The target is a Gp138 family membrane-puncturing spike protein from Lactobacillaceae.

Target sequence: MPKKRKVAIDAKNKQTTFLKGVFSDYLKTIINCHMIGRIISYDRDSHRCDVQPLPLQSDGDKRATLTEVIMPASLYLNDKLTISVGSVVWVGFCDREMDNWNGKSNYTLATKRMHSLQDAVVEAVIES

Starting nanobody, numbered sequentially along the chain: EVQLVESGGGLVQAGGSLRLSCVASGILSSDYTMAWYRQPPGNERDWVATITPKGAYYADSVKGRFTVSRDNAKNTLYLQMNSLEPEDTATYYCWDDDNRIWGQGTLVTVSS

Structure prediction before any mutation:
Amino acid sequence: MPKKRKVAIDAKNKQTTFLKGVFSDYLKTIINCHMIGRIISYDRDSHRCDVQPLPLQSDGDKRATLTEVIMPASLYLNDKLTISVGSVVWVGFCDREMDNWNGKSNYTLATKRMHSLQDAVVEAVIES
Amino acid sequence: EVQLVESGGGLVQAGGSLRLSCVASGILSSDYTMAWYRQPPGNERDWVATITPKGAYYADSVKGRFTVSRDNAKNTLYLQMNSLEPEDTATYYCWDDDNRIWGQGTLVTVSS
């Protein structure tokens, strides 16, 4: 007759669920994919903008401002779009850091950043 | 490889102050961006403050009460926490985005 480990199974399941929750929270914090946000400043000469993420943090505070977000040529050269402070944008975060990116050439990485808030590009305008 | 070790957490009464330290092994320049996050029980790890070469930035709920600073000679990041409230209770983590490294965390408990 197999031993019934109801208490041990409950304790093991509770511990496993806690550990999976902690690990999942860790991964979600360090892996950024996309963010919907509002442009709060836009430098048309450098083609860079600052974006305030629209989703709040779990404690109700605003998320960190995304700074120096790249406005790509596909957007700023589109004369049918008005892009200004207050526009709502879809922001993507690059798989690798872009510190040494310059023009059209390949570049070597300067840091270990991956999926970082520092390496962001406007991918679309949702509300102009 | 860079390692980050936080210290300075503990139990404190509401209205009190604590200073957290984050010591980095290895050489960090003043050009690096470093941040503090906190994780209350049952919540996500939420952003608190960031220090960059251009300045320091804070979440709205801590602005005016917390100050982030850096001592480059000691490779140490600080978080001065004043006027602490029970809602500040959390494990506090320092984050080095360039190296993708968290510290182990230091627990801050604010009793009412």

Every structure and outcome here is a computational prediction, and none is a laboratory measurement.

## Step 1: Arg100Tyr

Problem: How does Arg100Tyr, in the binder's CDR3, affect predicted binding?

Solution: Very negatively. Arg100 hydrogen-bonds to the backbone of target Ile30 and Met114 and packs against Lys112 and Arg113. With tyrosine, no reliable complex emerges, perhaps because a rigid phenol cannot reproduce both bonds.

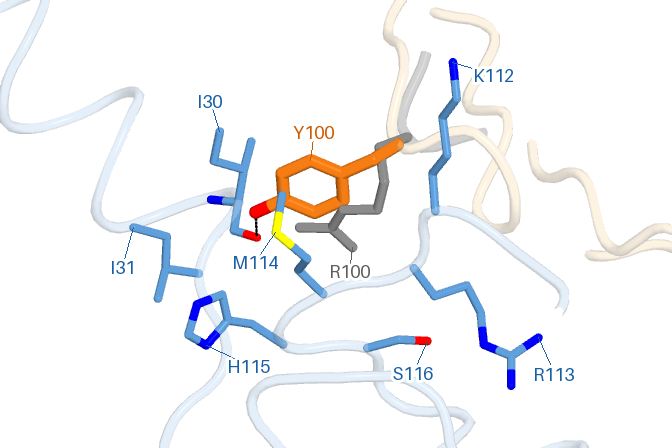
Arg100Tyr near target Ile30 and Met114, with the old side chain gray, the new one orange and target residues blue. Dashes in these pictures mark polar contacts in a single prediction; a bond that most other predictions lack is treated as absent in the text.

## Step 2: Arg100Glu

Problem: Is Arg100Glu a gain, a loss or neutral for predicted binding?

Solution: A large loss. The binder's placement again becomes uncertain. Glutamate's carboxylate cannot donate hydrogen bonds, so it probably suits the target's backbone carbonyls poorly, despite the positive residues nearby.

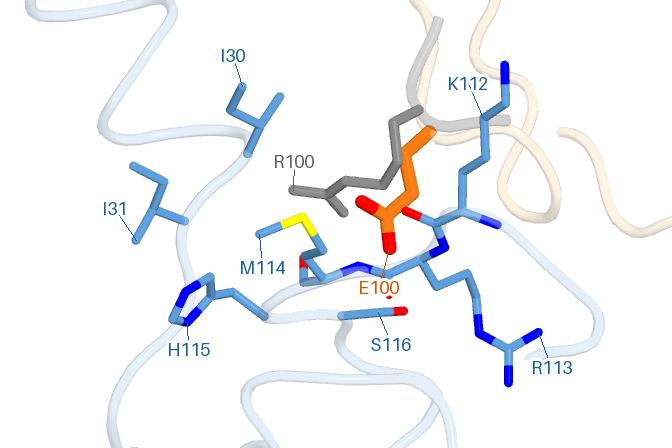
Arg100Glu, overlaid on the earlier pose, near target Ile30, Arg113 and Met114.

## Step 3: Asn99Ser

Problem: Could Asn99Ser, in CDR3, tighten the binder's predicted hold?

Solution: No, it is much looser. Binder Asn99 only grazes target Lys112, yet serine leaves no dependable binding geometry. So faint a contact cannot explain this; asparagine may help shape the loop.

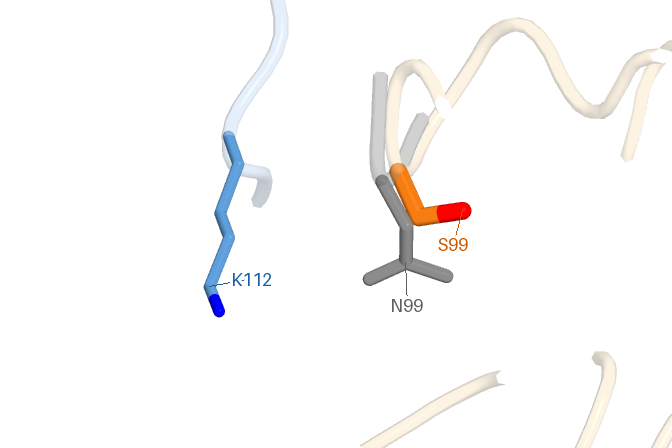
Asn99Ser beside target Lys112.

## Step 4: Ala59Glu

Problem: What does Ala59Glu, in CDR2, do to modelled binding?

Solution: It harms it greatly. Binder Ala59 just brushes target Asp61, and the variant has no convincing fit. A longer, negative side chain may be crowded or repelled by this acidic loop.

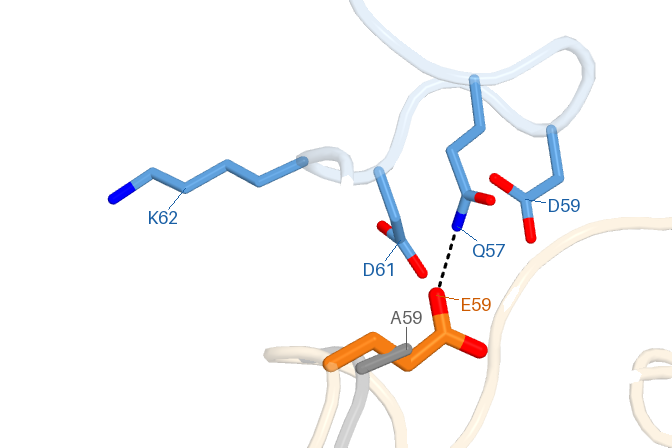
Ala59Glu near target Asp59, Asp61 and Lys62.

## Step 5: Thr33Tyr

Problem: Does Thr33Tyr, in CDR1, count as a predicted gain, a loss or neither?

Solution: A gain. Threonine hardly reaches target Gln118, whereas tyrosine packs against it, plausibly thanks to its longer, flat side chain. Binder Tyr37 and Trp47 also gain packing on target Thr29 and Arg63, respectively, while binder Glu44 and Asp98 each lose a backbone hydrogen bond. This variant becomes the current lead.

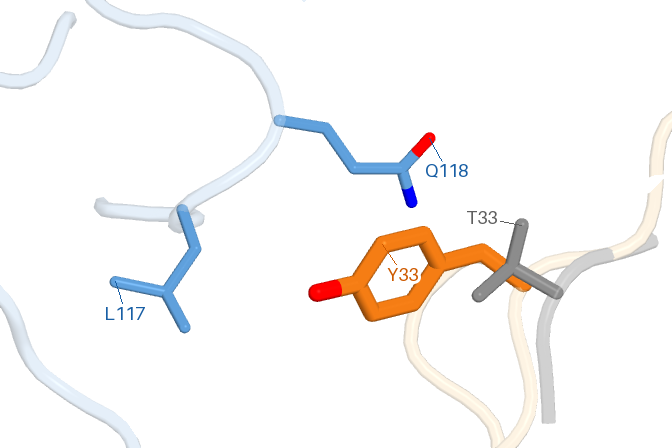
Thr33Tyr beside target Leu117 and Gln118.

## Step 6: Tyr33Leu

Problem: Could Tyr33Leu give a firmer predicted grip?

Solution: No, a looser one. Leucine still packs against target Gln118, but binder Asp98 loses its hydrogen bond to that residue. The ring may hold the glutamine in position better than a branched side chain does. Tyr33 stays.

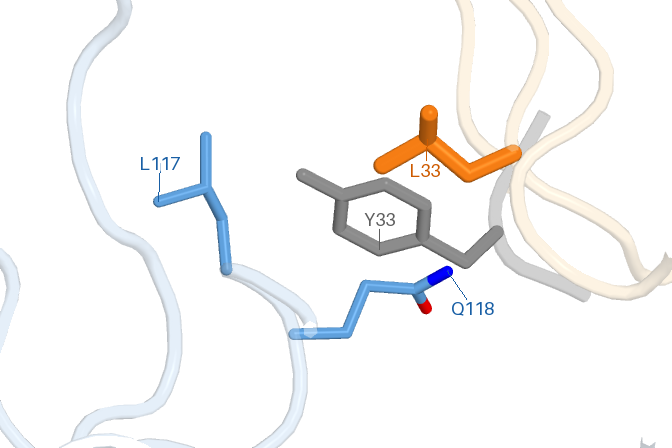
Tyr33Leu beside target Leu117 and Gln118.

## Step 7: Arg100Ala

Problem: How is computed binding affected by Arg100Ala?

Solution: Negatively. Alanine gives up arginine's bonds to the backbone of target Ile30 and Met114 and only skims Lys112, presumably being too short for the site. Binder Arg38 gains a salt bridge to target Asp59, but binder Lys54 loses one to Glu68, and the Tyr37 packing disappears.

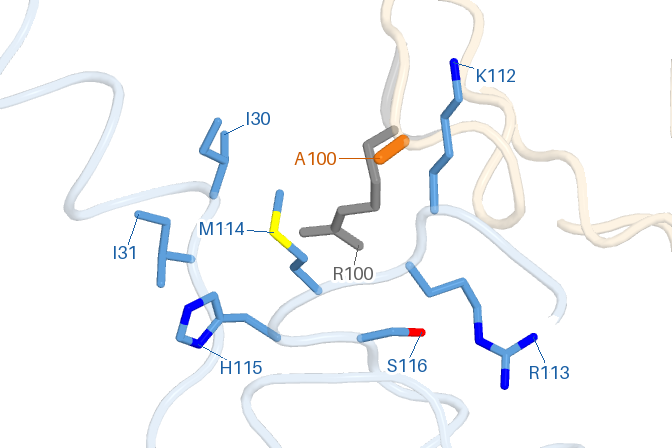
Arg100Ala near target Ile30, Lys112 and Met114.

## Step 8: Lys54His

Problem: Which label fits the predicted binding of Lys54His, in CDR2: gain, loss or neutral?

Solution: Neutral. Lysine forms a salt bridge with target Glu68, while histidine makes no lasting contact, so the bridge appears dispensable. The current lead keeps Lys54.

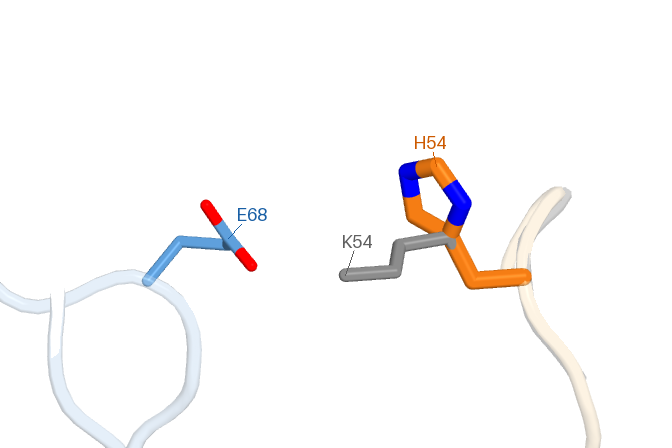
Lys54His near target Glu68.

## Step 9: Asp98Leu

Problem: Might Asp98Leu, in CDR3, strengthen the modelled hold?

Solution: No, it weakens it sharply. Asp98 packs on target Thr111, pairs backbone to backbone with Lys112, forms a salt bridge with Arg113 and hydrogen-bonds to Gln118. Leucine yields no trustworthy complex, probably because its hydrocarbon side chain cannot satisfy these polar partners.

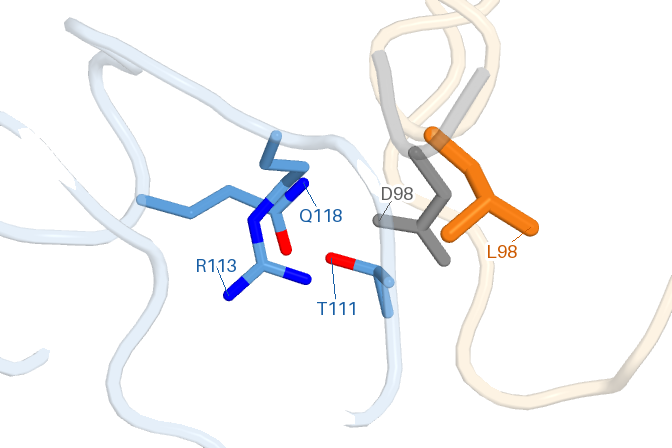
Asp98Leu among target Thr111, Arg113 and Gln118.

## Step 10: Asp98Asn

Problem: How does predicted binding respond to Asp98Asn?

Solution: Positively. Asparagine keeps the contacts with target Thr111, Lys112 and Gln118, and a hydrogen bond to Arg113 replaces the salt bridge. Shape and hydrogen bonding therefore seem to matter more here than charge. Although binder Asp31 now lies near the similarly charged target Asp99, this variant becomes the current lead.

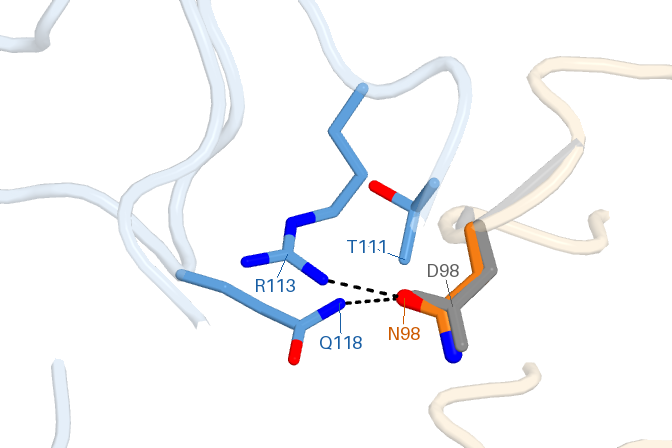
Asp98Asn among target Thr111, Arg113 and Gln118.

## Step 11: Asp97Asn

Problem: Is Asp97Asn, also in CDR3, expected to be a gain, a loss or neutral for binding?

Solution: A large loss. Asp97 hydrogen-bonds to target Ser116 and Gln118, and with asparagine the complex cannot be placed with confidence. This site may need a charged acceptor, so the replacement that helps next door does not transfer.

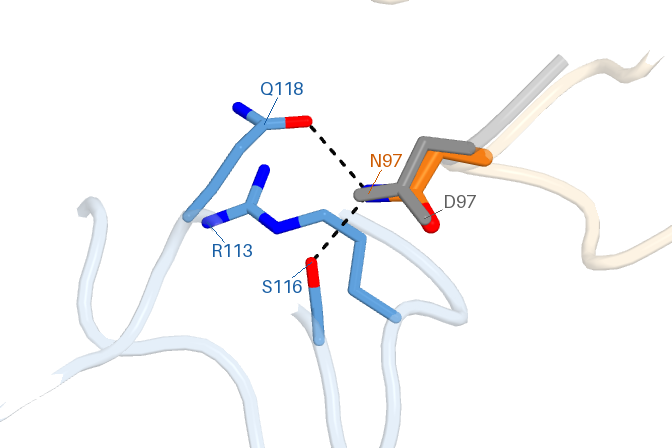
Asp97Asn near target Arg113, Ser116 and Gln118.

## Step 12: Lys54Met

Problem: Could Lys54Met make the computed hold tighter?

Solution: No, far looser. Methionine cannot form lysine's salt bridge to target Glu68, and no reliable arrangement is found. Histidine gives up that bridge harmlessly, however, so the contacts do not explain the result. The position may simply prefer a polar residue.

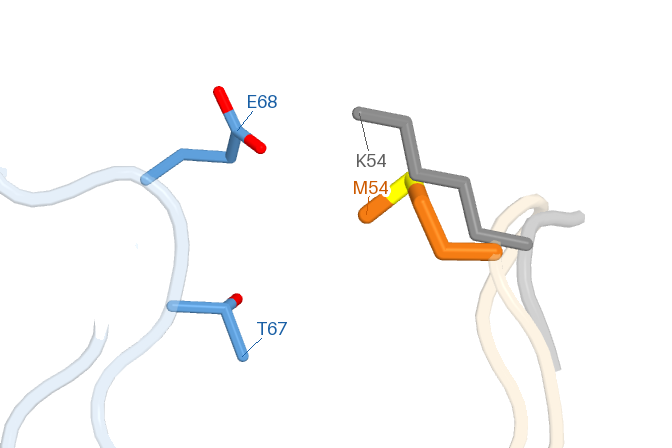
Lys54Met, overlaid on the earlier pose, near target Thr67 and Glu68.

## Step 13: Asp97Ser

Problem: What is the effect of Asp97Ser on predicted binding?

Solution: Strongly negative. Serine still hydrogen-bonds to target Ser116 and Gln118, and binder Tyr57 and Arg100 gain packing. However, binder Asn98 loses its bond to target Gln118, Asp46 its bond to the Asp59 backbone, and Tyr37 its packing on Thr29. Together with step 11, this suggests that the carboxylate matters, since neither neutral substitute serves.

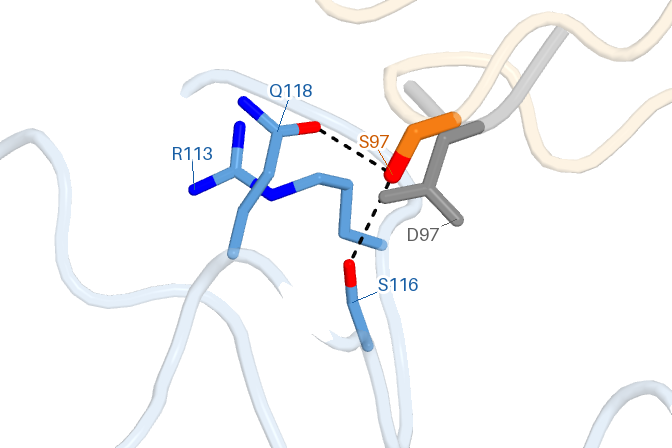
Asp97Ser near target Arg113, Ser116 and Gln118.

## Step 14: Arg100His

Problem: Should Arg100His be labelled a gain, a loss or neutral for modelled binding?

Solution: A gain. Histidine retains both bonds to the backbone of target Ile30 and Met114, and packs on those residues and Arg113 while leaving Lys112. Its compact ring may fit better and bring less positive charge to a basic loop.

Binder Asn98 adds a backbone bond to target Arg113, Glu44 gains a salt bridge to Arg63, and Trp102 hydrogen-bonds to Thr29, although Tyr37 and Trp102 lose some packing. This variant is now the current lead.

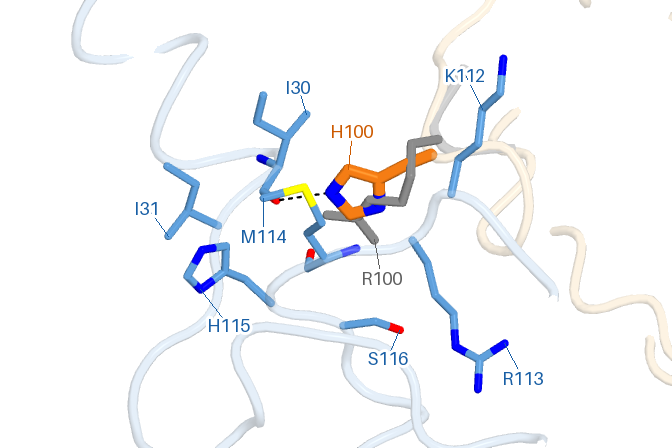
Arg100His near target Ile30, Arg113 and Met114.

## Step 15: His100Tyr

Problem: Could His100Tyr improve the predicted grip?

Solution: No, it is much weaker. Tyrosine packs on target Lys112 and Met114 and keeps the bond to Ile30, but loses the one to Met114. Binder Asn98 loses its backbone bond to target Arg113, and Trp102 lets go of Thr29. The longer ring seems to disturb its neighbors, which may be why it costs more than alanine does in step 7.

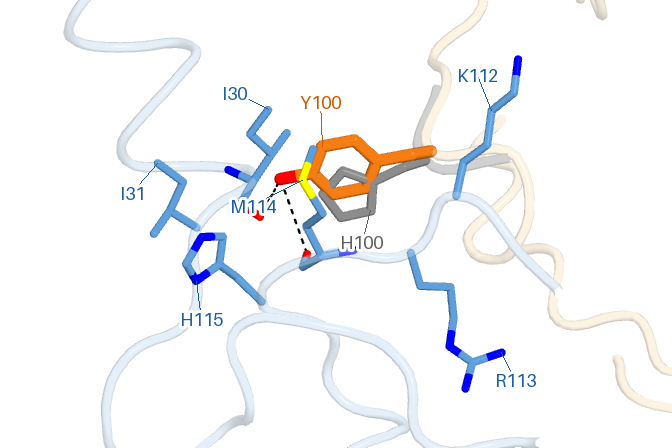
His100Tyr near target Ile30, Lys112 and Met114.

## Step 16: Asp31Arg

Problem: How does Asp31Arg, in CDR1, affect expected binding?

Solution: Negatively. Arginine turns the like-charge pairing with target Asp99 into a salt bridge, and binder Glu1 gains another with Lys112. Yet binder His100 loses both bonds to the target backbone, and Trp102 loses its bond to Thr29. These losses apparently outweigh the new charge pairs, and Asp31 stays.

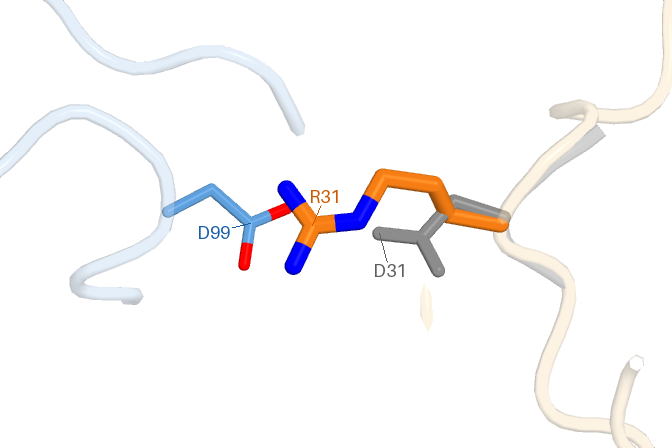
Asp31Arg beside target Asp99.

## Step 17: His100Trp

Problem: For computed binding, is His100Trp a gain, a loss or neutral?

Solution: A loss. Tryptophan packs broadly on target Ile30, Lys112, Arg113 and Met114, but keeps only the Met114 hydrogen bond. Despite extra packing elsewhere, binder Glu44 loses its salt bridge to target Arg63 and Trp102 its bond to Thr29. With just one ring nitrogen, tryptophan probably cannot link both backbone sites.

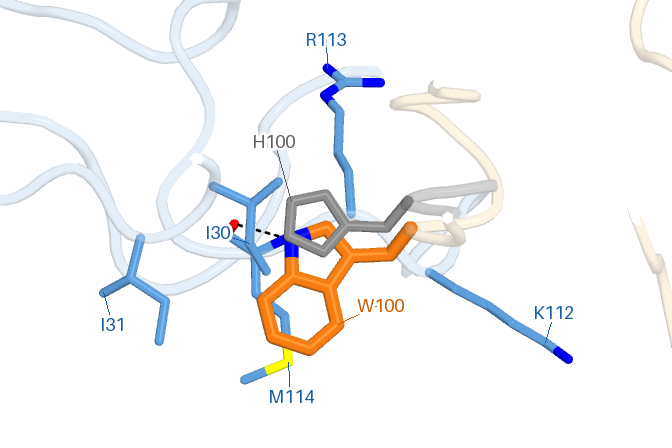
His100Trp near target Ile30, Arg113 and Met114.

## What this target wants from a binder

The best design carries Thr33Tyr, Asp98Asn and Arg100His. It has a confidently modelled interface and is predicted to bind far better than the starting nanobody.

Final sequence: EVQLVESGGGLVQAGGSLRLSCVASGILSSDYYMAWYRQPPGNERDWVATITPKGAYYADSVKGRFTVSRDNAKNTLYLQMNSLEPEDTATYYCWDDNNHIWGQGTLVTVSS

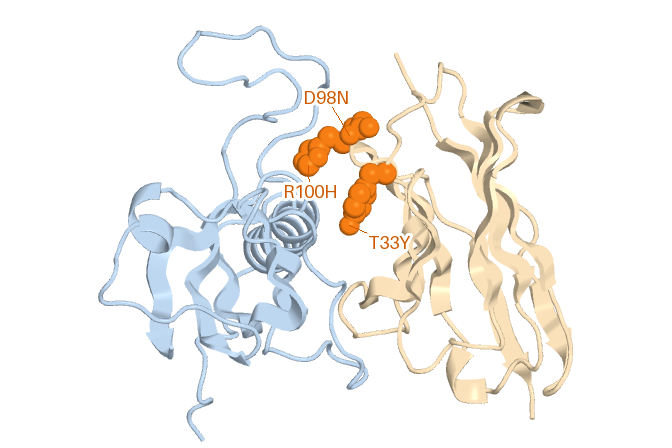
The whole final complex, with the target pale blue, the binder pale orange and the changed side chains as orange spheres.

The predictions favor precise hydrogen bonding from CDR3. Binder position 97 prefers aspartate, facing target Ser116 and Gln118. Position 98 prefers a small polar residue, with asparagine ahead of aspartate, alongside target Thr111 to Arg113. Position 100 does best with a side chain that bonds to the backbone of both target Ile30 and Met114, with histidine ahead of arginine. In CDR1, tyrosine at 33 is the preferred partner for target Gln118.

The rest of the modelled interface is largely untested by replacement. Binder Glu44, Asp46, Trp47 and Ser61, all in the framework, engage the target loop from Gln57 to Ala64, while binder Trp95 and Trp102 cover the helical patch of Tyr26, Thr29 and Ile30.

The predictions argue against tyrosine, tryptophan, glutamate or alanine at binder position 100, neutral substitutes at 97, and leucine at 33 or 98. They also favor keeping binder Asn99 and Ala59, light as their contacts are, and a polar residue at 54. Arginine at 31 is best avoided, since its new salt bridge comes with the loss of the hydrogen bonds from His100.